# A helical minibinder against pyridoxine/pyridoxamine 5'-phosphate oxidase

The starting design was a 63-residue minibinder with two helices, modelled against pyridoxine/pyridoxamine 5'-phosphate oxidase from the FCB group of bacteria.

Target sequence: MDLKNTRINYTKNEINYNDIYDNPFEFFVEWINEAFLNNCLEPNSFVLSTIEDNIPTSRVVLLKNIDHDGFVFYTNYDSSKSKHILINNNVSLNFFWPELEKQVRVIGAAYKINDNVSDEYFASRPKESQLGAILSEQSKKIDFNYDFNSKLIMLQEKYKNKDIKRPLNWGGFKVIPTKIEFWQGRPSRLHDRLLYKFKEGKWDKSRLSP

Starting binder sequence: RRRRRRRIIRLRKQLLLIEQFFKKFVKENKKNGDGDSESAREKAEFFMIIFRFIRDRLREALQ

The predicted pose of the binder on its target:
Amino acid sequence: MDLKNTRINYTKNEINYNDIYDNPFEFFVEWINEAFLNNCLEPNSFVLSTIEDNIPTSRVVLLKNIDHDGFVFYTNYDSSKSKHILINNNVSLNFFWPELEKQVRVIGAAYKINDNVSDEYFASRPKESQLGAILSEQSKKIDFNYDFNSKLIMLQEKYKNKDIKRPLNWGGFKVIPTKIEFWQGRPSRLHDRLLYKFKEGKWDKSRLSP
Amino acid sequence: RRRRRRRIIRLRKQLLLIEQFFKKFVKENKKNGDGDSESAREKAEFFMIIFRFIRDRLREALQ
């Protein structure tokens, strides 16, 4: 079987405008599920854009939860992205699956989630990930030869038979969207674009010109 | 009514697809010994997130 040639053949993907989801989160789940089923690279990654003094900044983060009204990621609250959000919580997310020629663009506001939710998620992580959260001081300058491995080994021994509590500077944000756009690449630049806008408790749907 | 029924059908289809994919994923990682890698672990965690989302939406739709 020649898998290189078979990837060319899924160019028939299109948005069915005659059967549109009322709930954009359900549509998003269909698309990310498709991305996993087609072995796309890191389907749950997205580019998070935040505002620093009216200047956009961005980085890749991982989607860690989705519920009825939002997208959740976890981070160090002392990180640059977190400091940006705490001053101006307007954010955008871009999920891109180039293998499917699909994008989902989210505009919304980020909110710190409740400590008990962050505690539950932290407790569910493997101990190695928990120790990484304790060790990490994201966005701080360190020496070029700083030895994280030695410090991690010391922490692993310290907590060998102990439960680890969530550091207060580590936790989640939930992005509550006001706009979600589904973009499907099509031949001849006639791309499908479906925009959801949240207005008065409901999701209004519109088709955008390519 | 018909929109609710269509929503339930679509949610059940997505639930079935993710269950079938997860079973395949676990089987392949056992054969290759990759089940303990950080990447395999992250994928398994995300499958559970998608499964829980769909299950909760189905519970909501069936009320």

Both binder helices lay against the target helix running from Phe25 to Leu37. Helix 1 began with arginines that paired with target Asp19 and Glu26, and continued with Leu17 and Phe21 against target Leu37. Helix 2 presented a row of hydrophobic side chains, including Phe46, Ile50 and Phe53, to that same target helix and the neighbouring strand, while its Arg41 reached target Pro126.

All structures and effects described here are model predictions, and none was tested experimentally. Each trial mutated the binder and was compared with the reference, the best design up to that point.

## The edges of the interface

Trial 1 was Arg10→Val/Phe47→Leu/Ile49→Tyr. Arg10 had formed a salt bridge with target Asp19 and rested on Tyr21, Phe47 had touched target Phe36, and Ile49 had touched target Asn65. The combination was predicted to weaken binding, so the starting design remained the reference. Leu47 kept its contact, and Tyr49 reached target Tyr121 as well as Asn65. Val10 still met target Tyr21 but had no charge to offer Asp19. The missing salt bridge may have outweighed the added packing, although the three mutations were not separated.

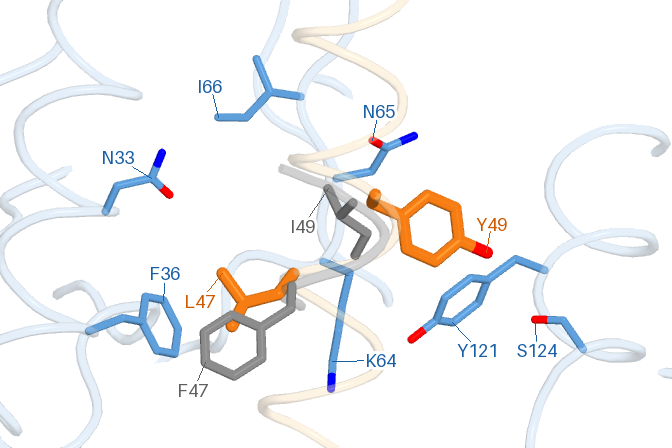
Ile49→Tyr and Phe47→Leu near target Phe36, Asn65 and Tyr121, with old side chains in gray, new ones in orange and target residues in blue. In every panel, a dashed line is a polar contact in that particular model; the description keeps to bonds found in a majority of the models.

Trial 2, Leu17→Ile/Arg41→Gln, changed the residues lying against target Leu37 and Pro126, respectively. Afterwards, the binder showed roughly the same predicted affinity as the reference, which was retained. Ile17 had no stable contact and Gln41 only grazed Pro126, while binder Glu42 gained a salt bridge to target Lys64. Either the original contacts contributed little or the new charge pair made up for them.

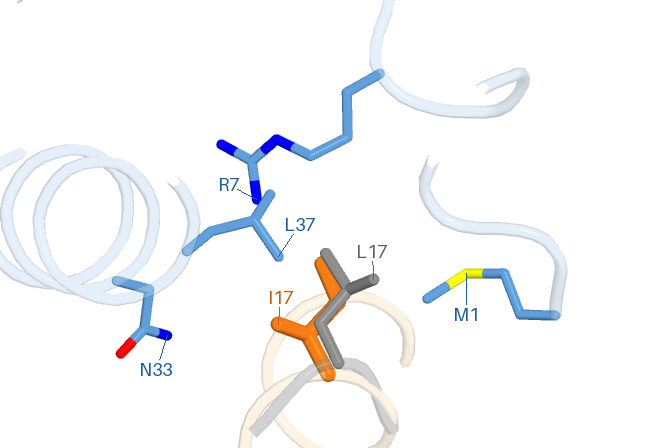
Leu17→Ile beside target Asn33 and Leu37.

Trial 3 was Leu17→Met/Glu42→Trp. Leu17 had leaned on target Leu37, whereas Glu42 had no steady partner in the reference. For modelled binding, the pair was detrimental, and it was dropped. Met17 preserved the Leu37 contact and Trp42 added one with target Asn44, so the contacts alone did not explain the loss. Possibly a bulky ring suited the surroundings of target Lys64 less well than a carboxylate did.

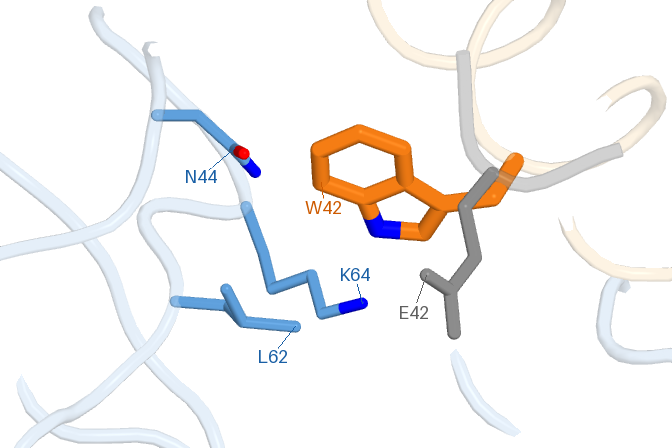
Glu42→Trp among target Asn44, Leu62 and Lys64.

## The region around target Asp19, Glu26 and Val29

Trial 4 was Arg10→Tyr/Phe53→Leu. Arg10 had engaged target Asp19 and Tyr21, and Phe53 had nestled among target Phe25, Glu26, Val29, Ile66 and Asp67. Predicted affinity was severely compromised, and the reference stood. The binder could no longer be placed reliably, so no new contacts could be assigned. Removing a charge pair while shrinking the side chain that bridged the target's helix and strand may have loosened both binder helices at once.

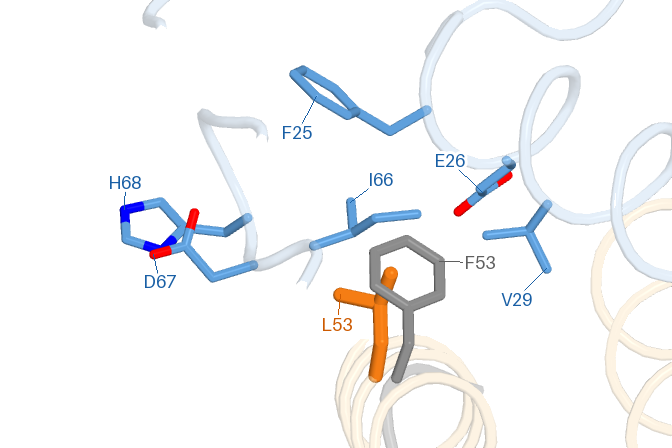
Phe53→Leu at the site formed by target Phe25, Glu26, Val29, Ile66 and Asp67.

Trial 5 was Arg7→Glu/Arg41→Asp. Arg7 had lain against target Glu26 in a salt bridge, and Arg41 had touched target Pro126. Introducing the two acids sharply decreased predicted affinity, and neither was kept. Again, no dependable binding position emerged. Glu7 would have faced the like charge of target Glu26, making repulsion a plausible cause, though Asp41 could also have contributed.

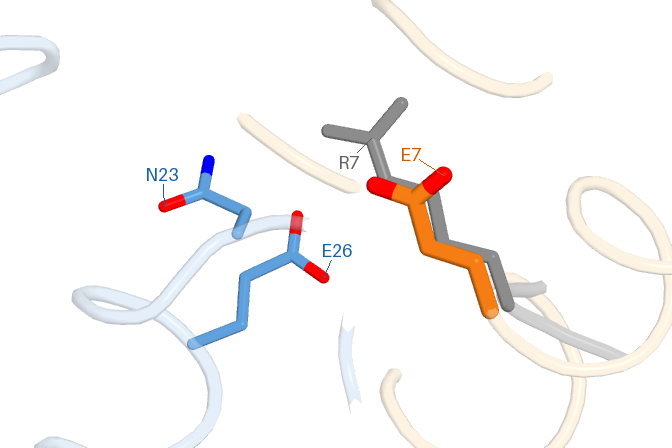
Arg7→Glu next to target Asn23 and Glu26.

Trial 6, Leu11→Phe/Ile49→Leu/Phe53→Leu, altered the contacts with target Glu26, target Asn65 and the pocket between target Phe25 and Ile66, respectively. It weakened computed binding and was set aside. Phe11 added target Tyr21 to its contacts and Leu49 stayed on Asn65, but Leu53 retained only Ile66. Binder Arg3 and Arg10 found new polar partners, while Gln14 lost its hydrogen bond to target Asn33 and Ile50 left target Val29. Leucine probably filled the pocket too poorly to replace the broad phenyl ring.

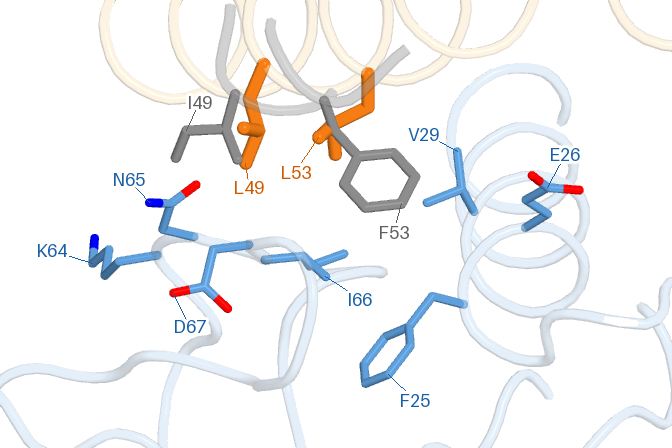
Phe53→Leu and Ile49→Leu near target Phe25, Val29, Asn65 and Ile66.

## The target's Phe36 patch and its flanks

Trial 7 was Arg10→Lys/Gln14→Gly/Phe46→Tyr. Arg10 had paired with target Asp19, Gln14 had touched target Glu30 and hydrogen-bonded to Asn33, and Phe46 had sat among target Ile32, Phe36, Asn44 and Leu63. The resulting binder showed a loss in predicted affinity and did not replace the reference. Lys10 kept the salt bridge and added a hydrogen bond to the Asp19 backbone. However, Gly14 hardly reached Asn33, Tyr46 held only Phe36, and binder Phe47 lost its own contact with Phe36. Glycine tends to destabilize helices and a hydroxyl is costly to bury, so either could have been responsible.

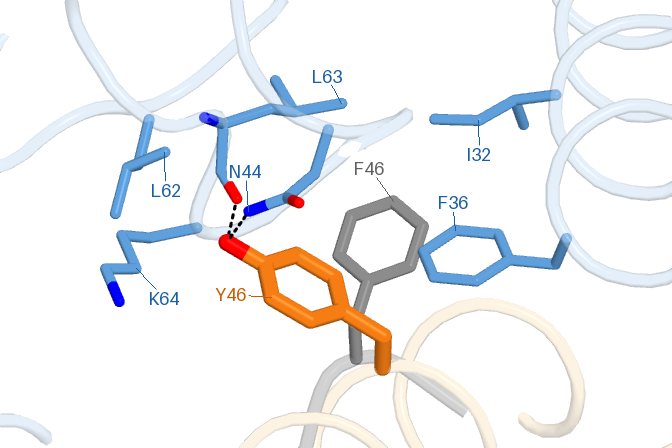
Phe46→Tyr among target Ile32, Phe36, Asn44 and Leu63.

Trial 8 was Phe21→Leu/Glu38→Pro/Arg41→Val. Phe21 had covered target Phe36 and Leu37, Glu38 had lacked a consistent contact, and Arg41 had touched target Pro126. For predicted binding, the set was beneficial, and this design became the reference. Leu21 kept both partners and added target Asn33, which binder Leu17 now touched too. Pro38 settled against target Pro126 and Glu128, Val41 stayed on Pro126, and binder Glu42 gained a salt bridge to target Lys64 and a hydrogen bond to Ser129. Compact side chains may have let both helices seat more closely, and proline is often well accommodated at the start of a helix. No single mutation could be credited.

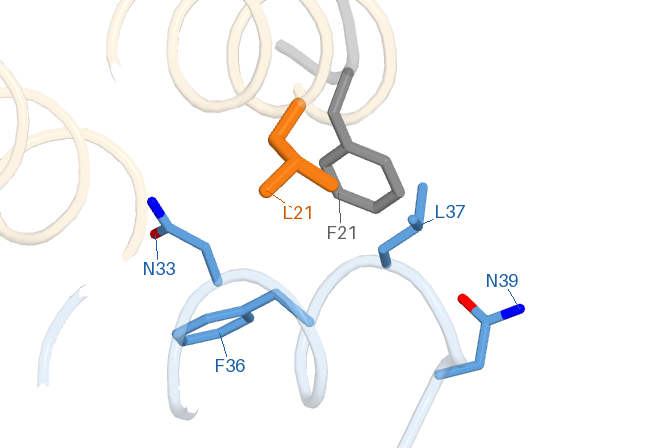
Phe21→Leu facing target Asn33, Phe36 and Leu37.

Trial 9 was Arg3→Lys/Lys43→Ala/Phe53→Ile. In the new reference, Arg3 had paired with target Asp22, Lys43 had rested on target Phe36, and Phe53 had occupied its pocket beside target Val29. Modelled affinity was badly compromised, and the mutations were discarded. Lys3 kept the salt bridge but lay near the like charge of target Lys205. Ala43 made no lasting contact, Ile53 touched only target Ile66, and binder Pro38 came away from the target. As with leucine, an aliphatic residue at position 53 appeared unable to span the pocket, although the loss at position 43 may have added to the damage.

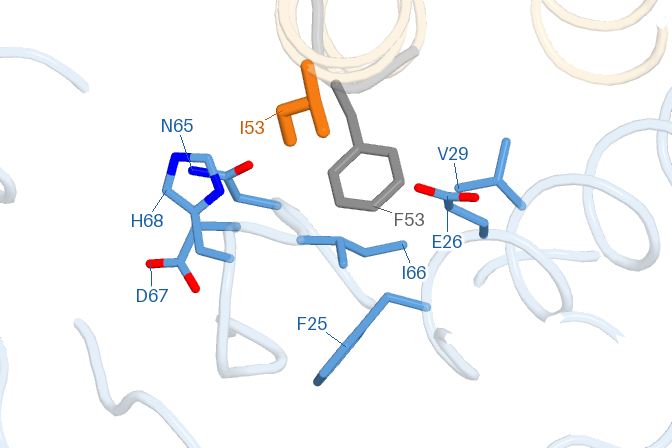
Phe53→Ile among target Phe25, Glu26, Val29 and Ile66.

Trial 10, Phe47→Leu/Ile49→Leu, replaced residues touching target Phe36 and Asn65, respectively. Introducing the two leucines left predicted affinity essentially unchanged, and the reference stayed. Each kept its predecessor's partner. Binder Ile18, Lys24 and Phe25 gained contacts around target Asn33, Asn39 and Phe36, while binder Pro38 and Val41 lost theirs near target Pro126. These shifts may have cancelled out. The result also suggested that Leu47 had not been the main problem in trial 1.

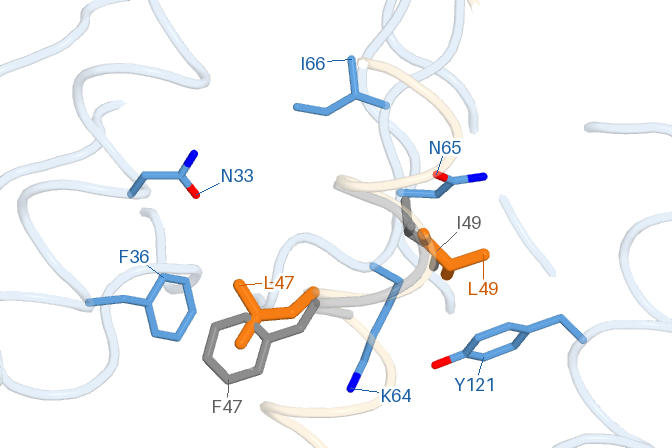
Ile49→Leu and Phe47→Leu near target Phe36, Lys64 and Asn65.

## Along the target's Phe25–Leu37 helix and the preceding loop

Trial 11 was Leu11→Tyr/Leu17→Phe. Leu11 had touched target Glu26, and Leu17 had touched target Asn33 and Leu37. The pair was predicted to weaken binding greatly and was not carried forward. The model gave no trustworthy arrangement of the complex. Two aromatic rings on the same face of helix 1 may have been too bulky to lie against the target helix, but there were no contacts to confirm this.

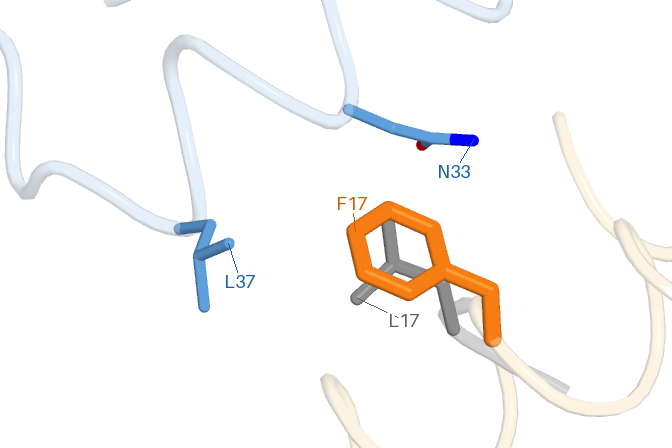
Leu17→Phe beside target Asn33 and Leu37.

Trial 12 was Ile50→Val/Phe53→Tyr/Arg57→Gln. Ile50 had touched target Val29, Phe53 had filled the adjacent pocket, and Arg57 had lain against target Glu26. With these mutations, the binder lost predicted affinity relative to the reference, which was kept. Val50 only skimmed target Val29 and Asn33. Tyr53 preserved most of the pocket contacts but not Glu26, while Gln57 still touched Glu26 without a complementary charge. Thinner packing over Val29, the added hydroxyl and the lost charge were all possible causes.

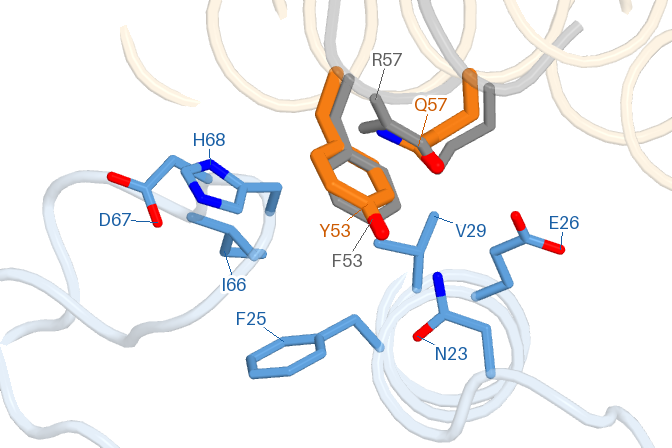
Phe53→Tyr and Arg57→Gln near target Phe25, Glu26, Val29 and Asp67.

Trial 13 was Arg10→Lys/Ile49→Val. Arg10 had held target Asp19 through a salt bridge and a backbone hydrogen bond while resting against it and Tyr21, and Ile49 had touched target Asn65. For computed binding, the pair was beneficial, and it was carried forward as the new reference. Lys10 preserved both polar interactions and the Tyr21 contact, and Val49 stayed on Asn65. Such similar contacts did not explain the gain. The result did suggest that the loss in trial 7 had come from the mutations accompanying Lys10.

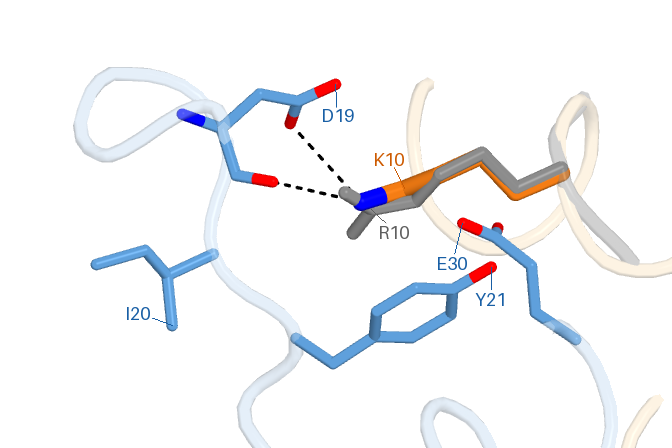
Arg10→Lys next to target Asp19, Ile20 and Tyr21.

Trial 14 was Arg3→His/Leu11→Met/Phe47→Tyr. Arg3 had paired with target Asp22 while lying near target Lys205, Leu11 had touched target Glu26, and Phe47 had touched target Phe36. Expected affinity was heavily compromised, so the reference was unchanged. His3 exchanged the salt bridge for a hydrogen bond, while Met11 and Tyr47 kept their partners. Elsewhere, binder Lys43 left target Phe36 and Ile50 left target Val29, despite new hydrogen bonds from binder Lys24. The weaker charge pairing and looser helix 2 may both have mattered, though neither clearly accounted for so large a drop.

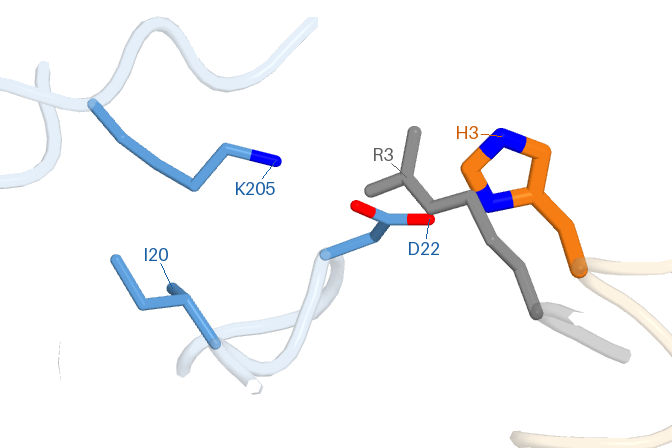
Arg3→His near target Ile20, Asp22 and Lys205.

## Helix 2 near target Lys64 and Arg125

Trial 15 was Glu42→Asp/Ile50→Leu. Glu42 had formed salt bridges with target Lys64 and Arg125, touched Pro126 and hydrogen-bonded to Ser129, while Ile50 had rested on target Val29. Introducing the pair left modelled affinity about where it was, and the reference was retained. The shorter Asp42 kept only Lys64. Leu50 reached target Ile32 as well as Val29, and binder Gln14 gained contacts with target Tyr21, Glu26 and Val29. These additions may have offset the acid's reduced reach.

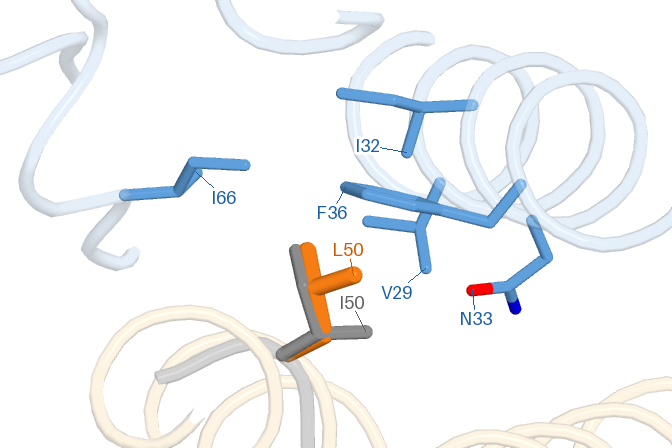
Ile50→Leu among target Val29, Ile32 and Asn33.

Trial 16 was Asp34→Leu/Glu42→Asp. Asp34, in the binder's connecting loop, had no steady target contact, and Glu42 had the partners just described. The pair had no appreciable effect on predicted binding and was not adopted. Leu34 found no partner either. Asp42 held both target Lys64 and Arg125 but lost Pro126 and Ser129, suggesting that negative charge mattered more here than side-chain length.

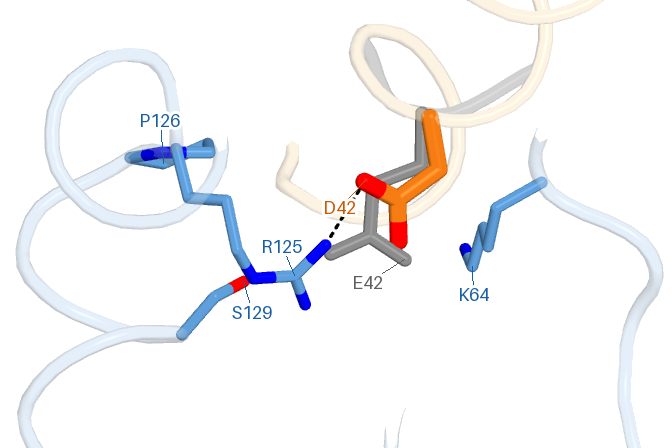
Glu42→Asp near target Lys64, Arg125, Pro126 and Ser129.

## The final complex

The best design was the one from trial 13, carrying Arg10→Lys/Phe21→Leu/Glu38→Pro/Arg41→Val/Ile49→Val. It was predicted to bind far better than the starting design, with a confidently modelled interface.

Final binder sequence: RRRRRRRIIKLRKQLLLIEQLFKKFVKENKKNGDGDSPSAVEKAEFFMVIFRFIRDRLREALQ

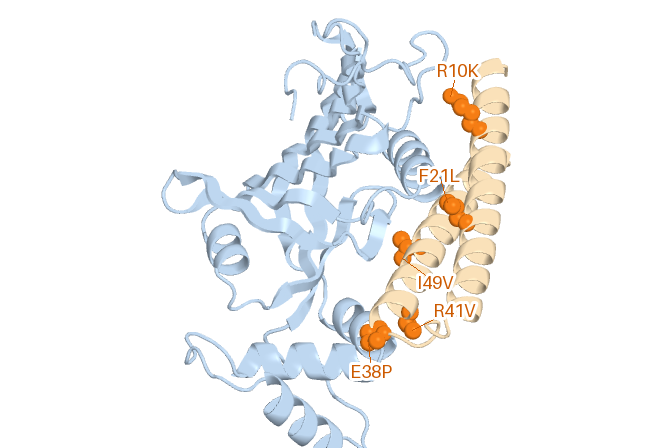
The whole final complex, with the target in pale blue, the binder in pale orange and side chains that differ from the start as orange spheres.

## What the target wants from a binder

The predictions favored a hydrophobic centre on helix 2. Binder Phe53 spanned the pocket between target Phe25, Val29 and Ile66, Phe46 sat among target Ile32, Phe36 and Leu63, and isoleucine or leucine at position 50 covered target Val29. Every design that replaced either phenylalanine fared worse, even with tyrosine, although each also carried other mutations. Leucine was tolerated at binder positions 47 and 49, and the best design had valine at 49.

Around that centre, the models favored complementary charges: binder Arg3, Arg6, Arg7 and a lysine or arginine at position 10 facing target Asp19, Asp22 and Glu26, and an acid at binder position 42 facing target Lys64 and Arg125. They also favored modest side chains where the helices approached the target, with leucines at binder positions 11, 17 and 21, Gln14 hydrogen-bonding to target Asn33, and Pro38 and Val41 near the target's Pro126 loop. On this evidence, the changes to avoid were removing or reversing the positive charges of helix 1, placing aromatic bulk at positions 11, 17 or 42, and shrinking Phe53.